Mutating an antibody Fv against a Methanobrevibacter winged helix-turn-helix protein

The target is a winged helix-turn-helix domain-containing protein from Methanobrevibacter, or possibly one domain of it. The site is mostly helical, with aromatic and aliphatic side chains interspersed with charged ones.

Target sequence: MANKIQKKAKKCIKKIRLNKLINRHQQKADVLKKLFFIRFLYNGKTVDEAVELMEIALSTGHRWLDEWNEGGYENLYPKIQKWWA

Starting Fv: VH: QVQLVQSGAEVKKPGSSVKVSCKASGGTSEFTIDGWVRQAPGQGLEWVGSVVSFIDFDNYARKFQGRVTITADKSSNIAYMELTSLRFEDTAVYYCARWYFGFGPPGSGSGGGDMVVWGQGTTVTVSS VL: QSALTQPPSASGSPGQSVTISCTGTYNDGRRYLFVSWYQQHAGKVPKLMIFEDSNRASGVPDRFSGSKSGNTASLTVSGLQAEDEADYYCSSLDIKNLHWVFGGGTKLTVL

Predicted complex (target, then binder):
Amino acid sequence: MANKIQKKAKKCIKKIRLNKLINRHQQKADVLKKLFFIRFLYNGKTVDEAVELMEIALSTGHRWLDEWNEGGYENLYPKIQKWWA
Amino acid sequence: QVQLVQSGAEVKKPGSSVKVSCKASGGTSEFTIDGWVRQAPGQGLEWVGSVVSFIDFDNYARKFQGRVTITADKSSNIAYMELTSLRFEDTAVYYCARWYFGFGPPGSGSGGGDMVVWGQGTTVTVSS
Amino acid sequence: QSALTQPPSASGSPGQSVTISCTGTYNDGRRYLFVSWYQQHAGKVPKLMIFEDSNRASGVPDRFSGSKSGNTASLTVSGLQAEDEADYYCSSLDIKNLHWVFGGGTKLTVL
């Protein structure tokens, strides 16, 4: 998977660093949201029901389920972080 | 048989800080959310913040943002809540609570459903 | 504003059913999700009774039931017993902000 948003923003060093911190925090929040989504499915919700409850697009829900089925919890992390770590 | 044991009662002056610890024993620290909830005398429960140590994520109620820091040490299985710039209205019992984030089907013994364990509470009294 | 509203009190006689409501709206109109219910006896720590709207926690009698319709969640206690006298709190997750919120609590009195 190529990440189209792998770029070094050059606008302002302090602003760029702040934006990176915000993005990392949001990525962690997204992992937690994915875990809640998967738990809805284990509790008997359909993908359609779970995406409605989570207020996400149906395609996003199917992508999160695919990520889980292919590699479990470890596969929910953004690939960008694994690559740059 | 997970137990959460909190540090002892504190008496603090306005403007100072308090740091309450919460040690978990008898269980795993994997897939846990460690939350902090307070209860002022005669009042209801109020969420302060949480830390999700397995993803290094922390979040706080807006009213405490800037004054509270919640951390967890995965190696010692201890979580901490530090509240600064204490006011008289911060007098409360502070509870830690741990949510075990189950992934299996509900009722499957080791995998499904939520389990919430509460600490015994730590009384923080802010008094001049 | 992310408050969950509960009646401050509720009461019933032994054997009756009592329903405690928990109603809330997000400032942006989103619903509260993942409603849980906690029981707290005087001087005791809270105990989880219901999670994810309607699932009973381990060891909770089936006379406690949870439901949710629209922006209102309900805890129903049927076959009311003296030991059910306690404070009851709903709690919910604002999934957008990952903030947990508690309702103001309901003191349930058994007459």

Numbering runs sequentially along each chain and follows no antibody scheme. Binder residues are marked heavy or light, and all others belong to the target. Every structure here is a computer model, and every effect on binding is predicted from those models, not measured.

At the start, CDR-H2 lies against target K28, L32 and L35, CDR-H3 reaches R39 and Y42, and both chains pack around F36. Each round mutates the template, meaning the best design so far.

In round 1, it seems that heavy F54Y, heavy D56Y and light F34L, placed in the template, are unfavorable to predicted binding. The original residues respectively touch L35, form a salt bridge with K28, and cover F36 and F40. Tyrosine cannot keep that charge pair, which may matter, but the variant has no reliable pose to check. The template stays.

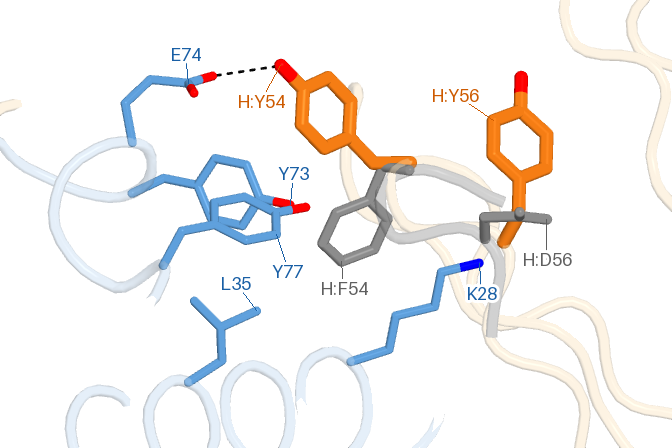
Heavy F54Y and D56Y near target K28, L35 and Y73, with old side chains gray, new ones orange and target residues blue. The close-ups each come from a single predicted structure, whose polar contacts are dashed; only those that persist from model to model count as bonds in the text.

The predicted outcome of round 2, heavy V52E with heavy F54L, is no real change in binding. Heavy 52 only grazes L32 either way, while heavy 54 trades L35 for Y73. The binder shifts, losing the K28 salt bridge but adding packing on K28 and L32 and a backbone hydrogen bond to R39. These may cancel out, and neither mutation is kept.

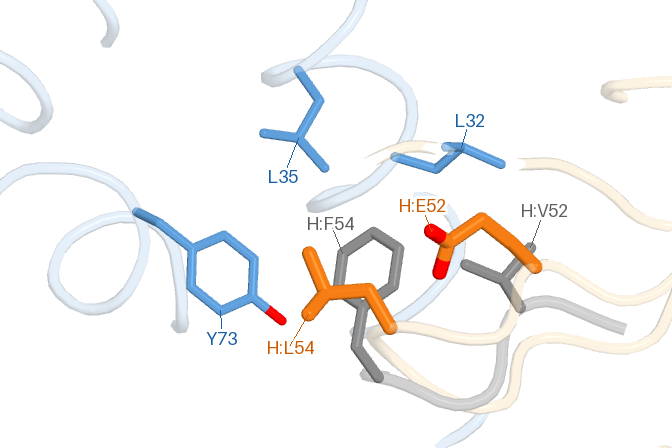
Heavy V52E and F54L beside target L32, L35 and Y73.

With heavy P106S and light L98K in place for round 3, the binder is predicted to underperform the template badly. The proline only brushes Y42 and N43, whereas the leucine nestles against A29, L32 and K33. No dependable pose emerges, but a lysine in that greasy spot, next to a target lysine, is the likelier culprit. Both are dropped.

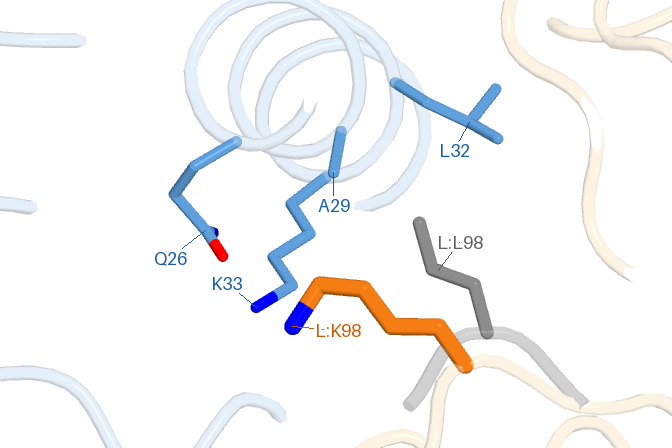
Light L98K, overlaid on the template's pose, near target A29, L32 and K33.

For binding to the target, heavy F101D in round 4 is computed to be neutral. Ring contacts with L35, F36 and R39 give way to a salt bridge with R39, while heavy D114 loses its own bridge to that arginine. The pose moves, pairing light R31 with E55 and bringing light I95 onto F36, which plausibly compensates. The template is unchanged.

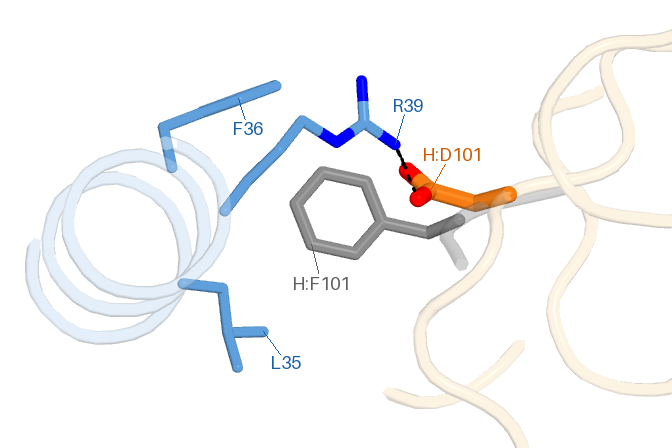
Heavy F101D with target L35, F36 and R39.

Against the template, round 5's heavy F101L and light F34M likely win on predicted binding. The leucine keeps F36 and makes a backbone hydrogen bond to R39, and the methionine still covers F36 and F40. As the binder resettles, heavy I33 and light I95 reach F36, though heavy I55 leaves V31 and heavy D114 loses its R39 salt bridge. Replacing rigid rings may let the loops close around F36, but neither mutation can take sole credit. This becomes the template.

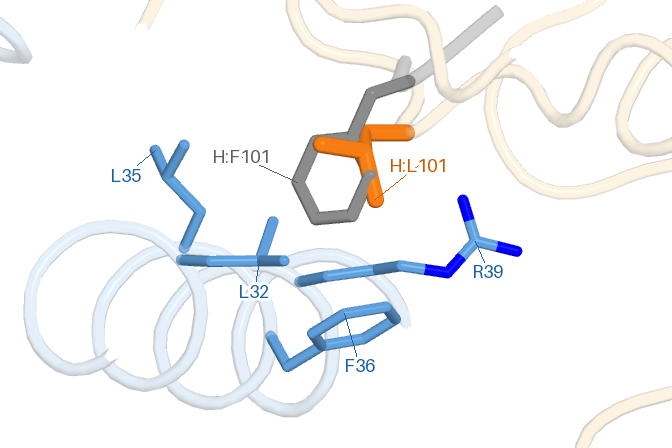
Heavy F101L among target L32, L35, F36 and R39.

In round 6, following heavy D114N, light R30E and light L33V, predicted affinity increases over the template. The asparagine packs against R39 and hydrogen bonds to it, where the aspartate had no lasting contact. The valine keeps L53 and adds F40, while light 30 goes from skimming E55 to no stable contact. Light R31 also settles on E55, and light L98 on F36. The asparagine and valine look like the useful changes, though they are untested alone. All three carry forward.

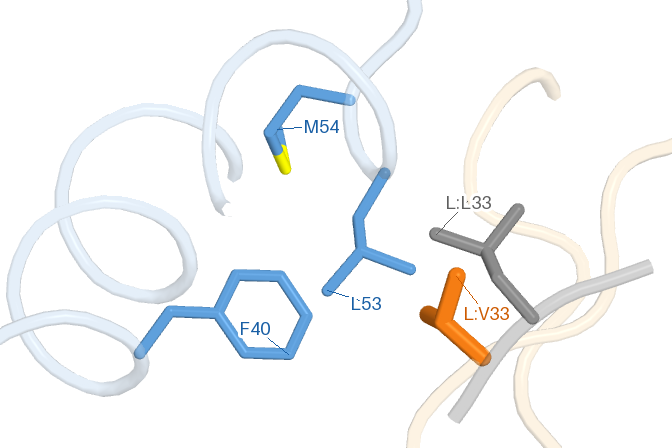
Light L33V next to target F40, L53 and M54.

It seems that light L98P, put into the template in round 7, is strongly unfavorable to modelled binding. The leucine now touches A29, L32, K33 and F36, and the variant cannot be placed with confidence. Proline probably fails to fill that hydrophobic patch and may also distort CDR-L3. The leucine stays.

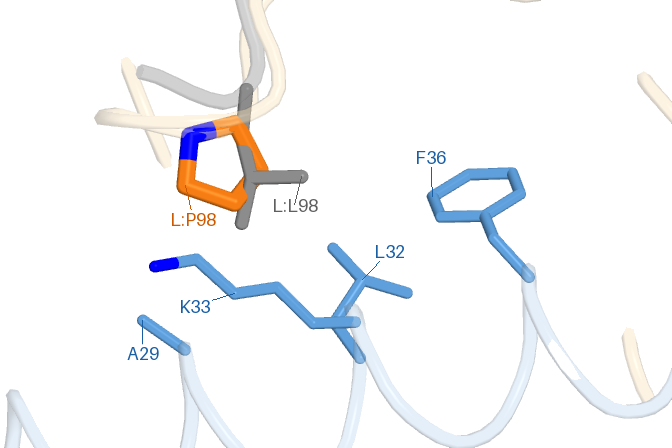
Light L98P with target A29, L32, K33 and F36.

The outcome of heavy I33W, heavy N114Q and light K96W in round 8 is a large predicted loss of binding. Heavy W33 presses on L32 and F36, which the isoleucine hardly reached, and light W96 meets E55 in place of a backbone hydrogen bond to K33. However, heavy Q114 lets go of R39, heavy F54 loses a backbone hydrogen bond to Y73, light V33 leaves L53 and light L98 leaves F36. The added bulk apparently costs more than it gains, and the set is discarded.

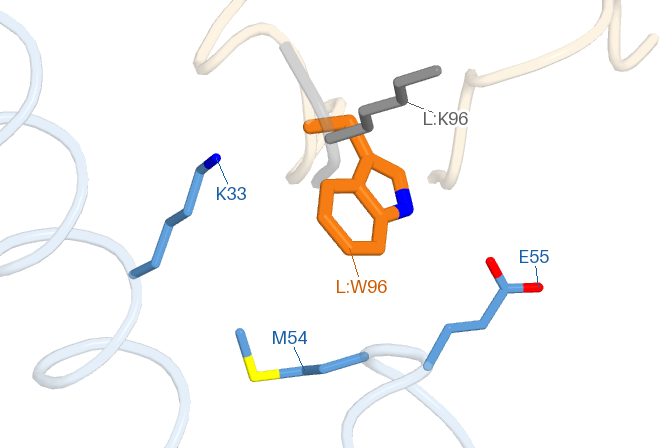
Light K96W near target K33, M54 and E55.

With light E52Y in place in round 9, the binder is expected to underperform the template. The glutamate forms a salt bridge with R39 and a hydrogen bond with N43, while tyrosine merely rests against both. Heavy I33 gains F36 as light I95 loses it, so the missing polar bonds are the simplest explanation. The glutamate is retained.

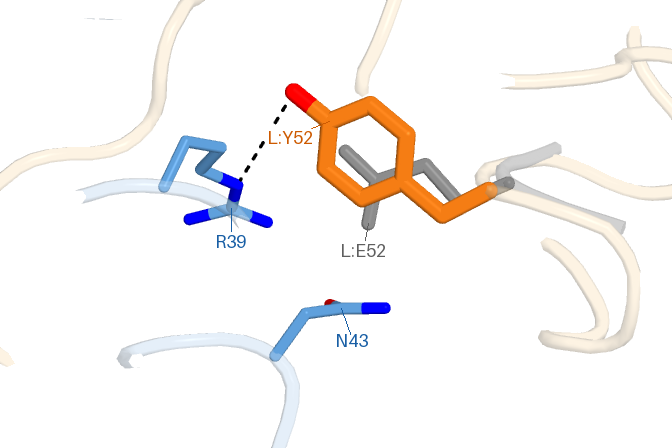
Light E52Y facing target R39 and N43.

For binding, round 10's heavy G112I and light L98R are predicted to be severely detrimental. The glycine has no regular partner on the target, and the variant gives no trustworthy pose. As with lysine and proline at light 98, losing the leucine's fit against L32 and its neighbors is a plausible cause, although replacing a loop glycine could also hurt. Neither is kept.

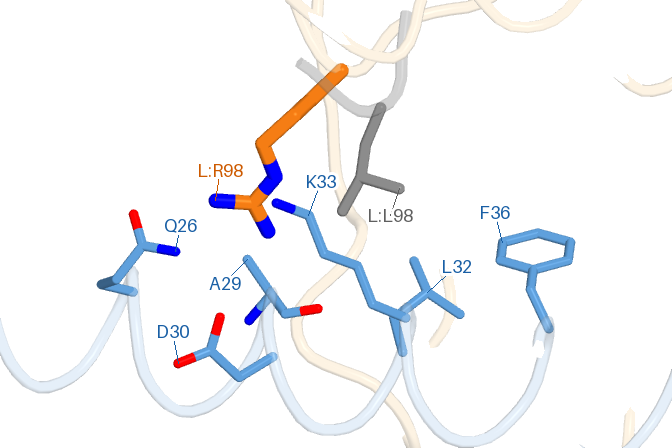
Light L98R, laid onto the template's pose, near target A29, L32, K33 and F36.

Against the template, heavy L101E and heavy G113H in round 11 likely lose on computed binding, by a wide margin. The glutamate gives up F36 and scarcely reaches R39, and both positions lose their backbone hydrogen bonds to that arginine. The shifted binder picks up contacts elsewhere but loses its hold on Y73 and I38. Aspartate was tolerated at heavy 101 in an earlier template, so charge alone may not explain this. The template stands.

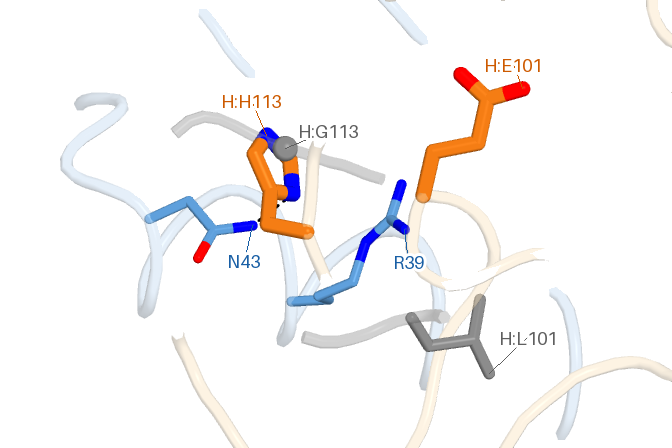
Heavy L101E and G113H near target R39 and N43, with the template laid onto the variant's pose.

Following heavy I33R in round 12, predicted affinity falls far below the template's. The isoleucine sits at the fringe of L32 and F36. No convincing pose is found for arginine, but a long, charged side chain presumably suits this nonpolar corner poorly. It is not adopted.

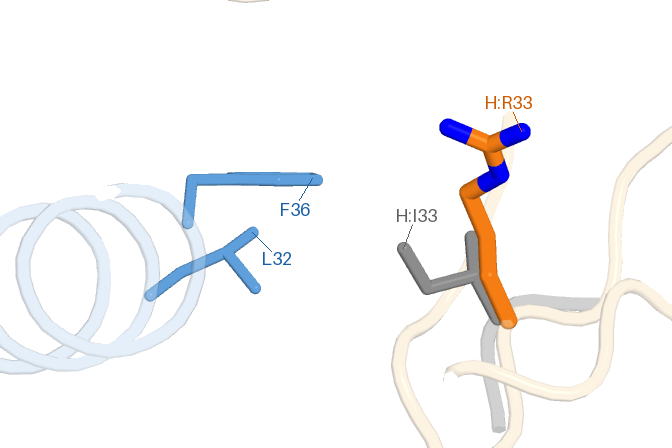
Heavy I33R, superimposed on the template's pose, beside target L32 and F36.

In round 13, heavy V52T, heavy L101Y and light L93N together seem very unfavorable to predicted binding. The valine has only a glancing contact with L32, but both leucines lie against F36. Making that ring's surroundings more polar may be the problem, though the variant's placement is too uncertain to tell. All three are dropped.

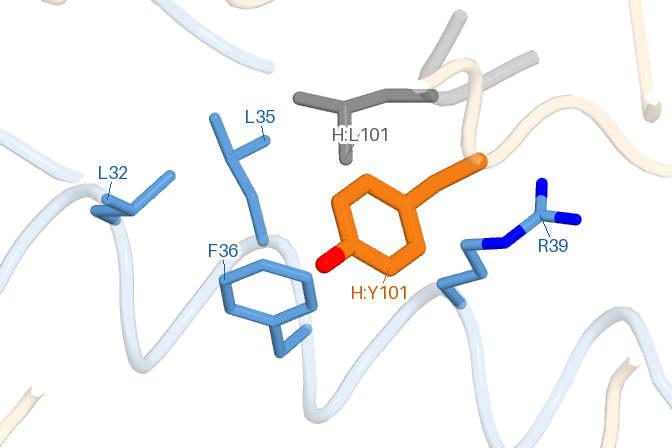
Heavy L101Y, overlaid on the template's pose, with target L32, L35, F36 and R39.

The outcome of heavy W99Y in round 14 is a predicted gain in binding. Tryptophan makes no consistent target contact, whereas tyrosine packs against F36, and heavy I33 returns to F36 too. The smaller ring probably fits the space better. Here the credit belongs to a single mutation, which joins the template.

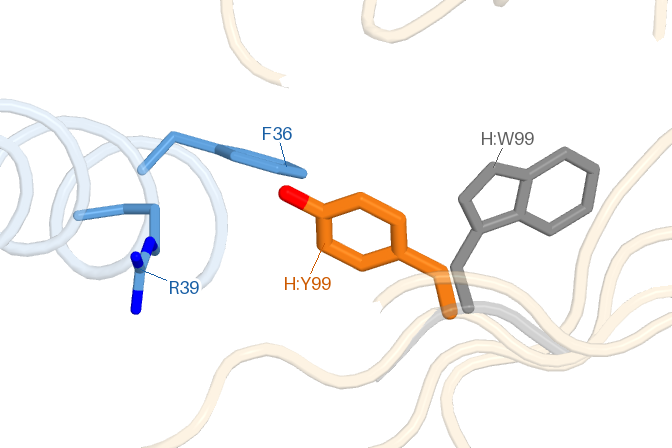
Heavy W99Y beside target F36 and R39.

With heavy F54L and light R31Y in place in round 15, the binder is predicted to fall far short of the template. Heavy F54 contacts L35 and Y73, while light R31 forms a salt bridge with E55 and hydrogen bonds to the backbone of target E52 and L53. The variant has no reliable pose. Heavy F54L was tolerated in round 2, albeit in another background, so suspicion leans toward the lost arginine. Both mutations are left out.

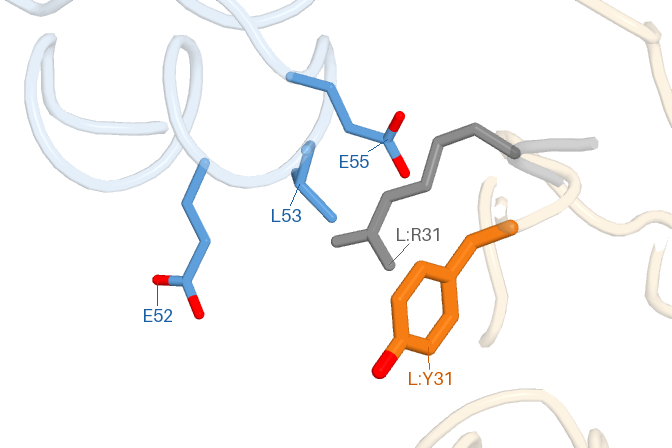
Light R31Y with target E52, L53 and E55.

The best design is the round 14 template, predicted to bind far better than the start. It carries heavy W99Y, F101L and D114N, and light R30E, L33V and F34M.

Final Fv: VH: QVQLVQSGAEVKKPGSSVKVSCKASGGTSEFTIDGWVRQAPGQGLEWVGSVVSFIDFDNYARKFQGRVTITADKSSNIAYMELTSLRFEDTAVYYCARYYLGFGPPGSGSGGGNMVVWGQGTTVTVSS VL: QSALTQPPSASGSPGQSVTISCTGTYNDGERYVMVSWYQQHAGKVPKLMIFEDSNRASGVPDRFSGSKSGNTASLTVSGLQAEDEADYYCSSLDIKNLHWVFGGGTKLTVL

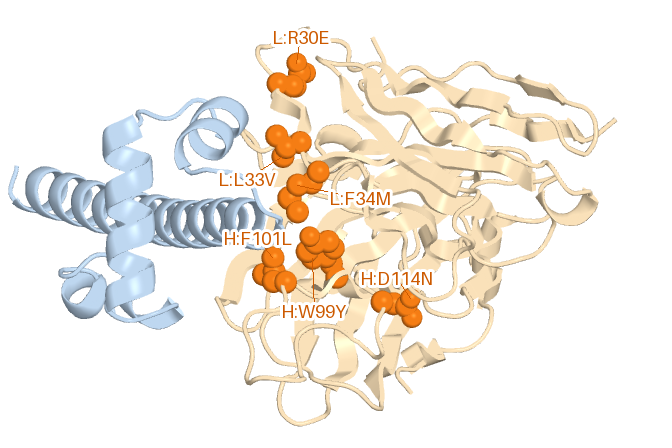
The final complex, with the target pale blue, the binder pale orange and side chains that differ from the start as orange spheres.

The predictions chiefly favor a close hydrophobic fit around target F36: tyrosine at heavy 99, light W100, and medium-sized nonpolar side chains at heavy 33 and 101 and light 34, 93, 95 and 98. Light V33 extends this over F40 and L53, while phenylalanines at heavy 31, 54, 57 and 103 cover L32, L35, Y42, W68 and Y73.

They also favor keeping complementary charges around that core, with heavy D56 at K28, light E52 at R39 and light R31 at E55. They argue against replacing light L98, putting arginine at heavy 33, or trading the light 52 acid for a ring. Adding several bulkier side chains at once also looks risky, even when it creates new contacts.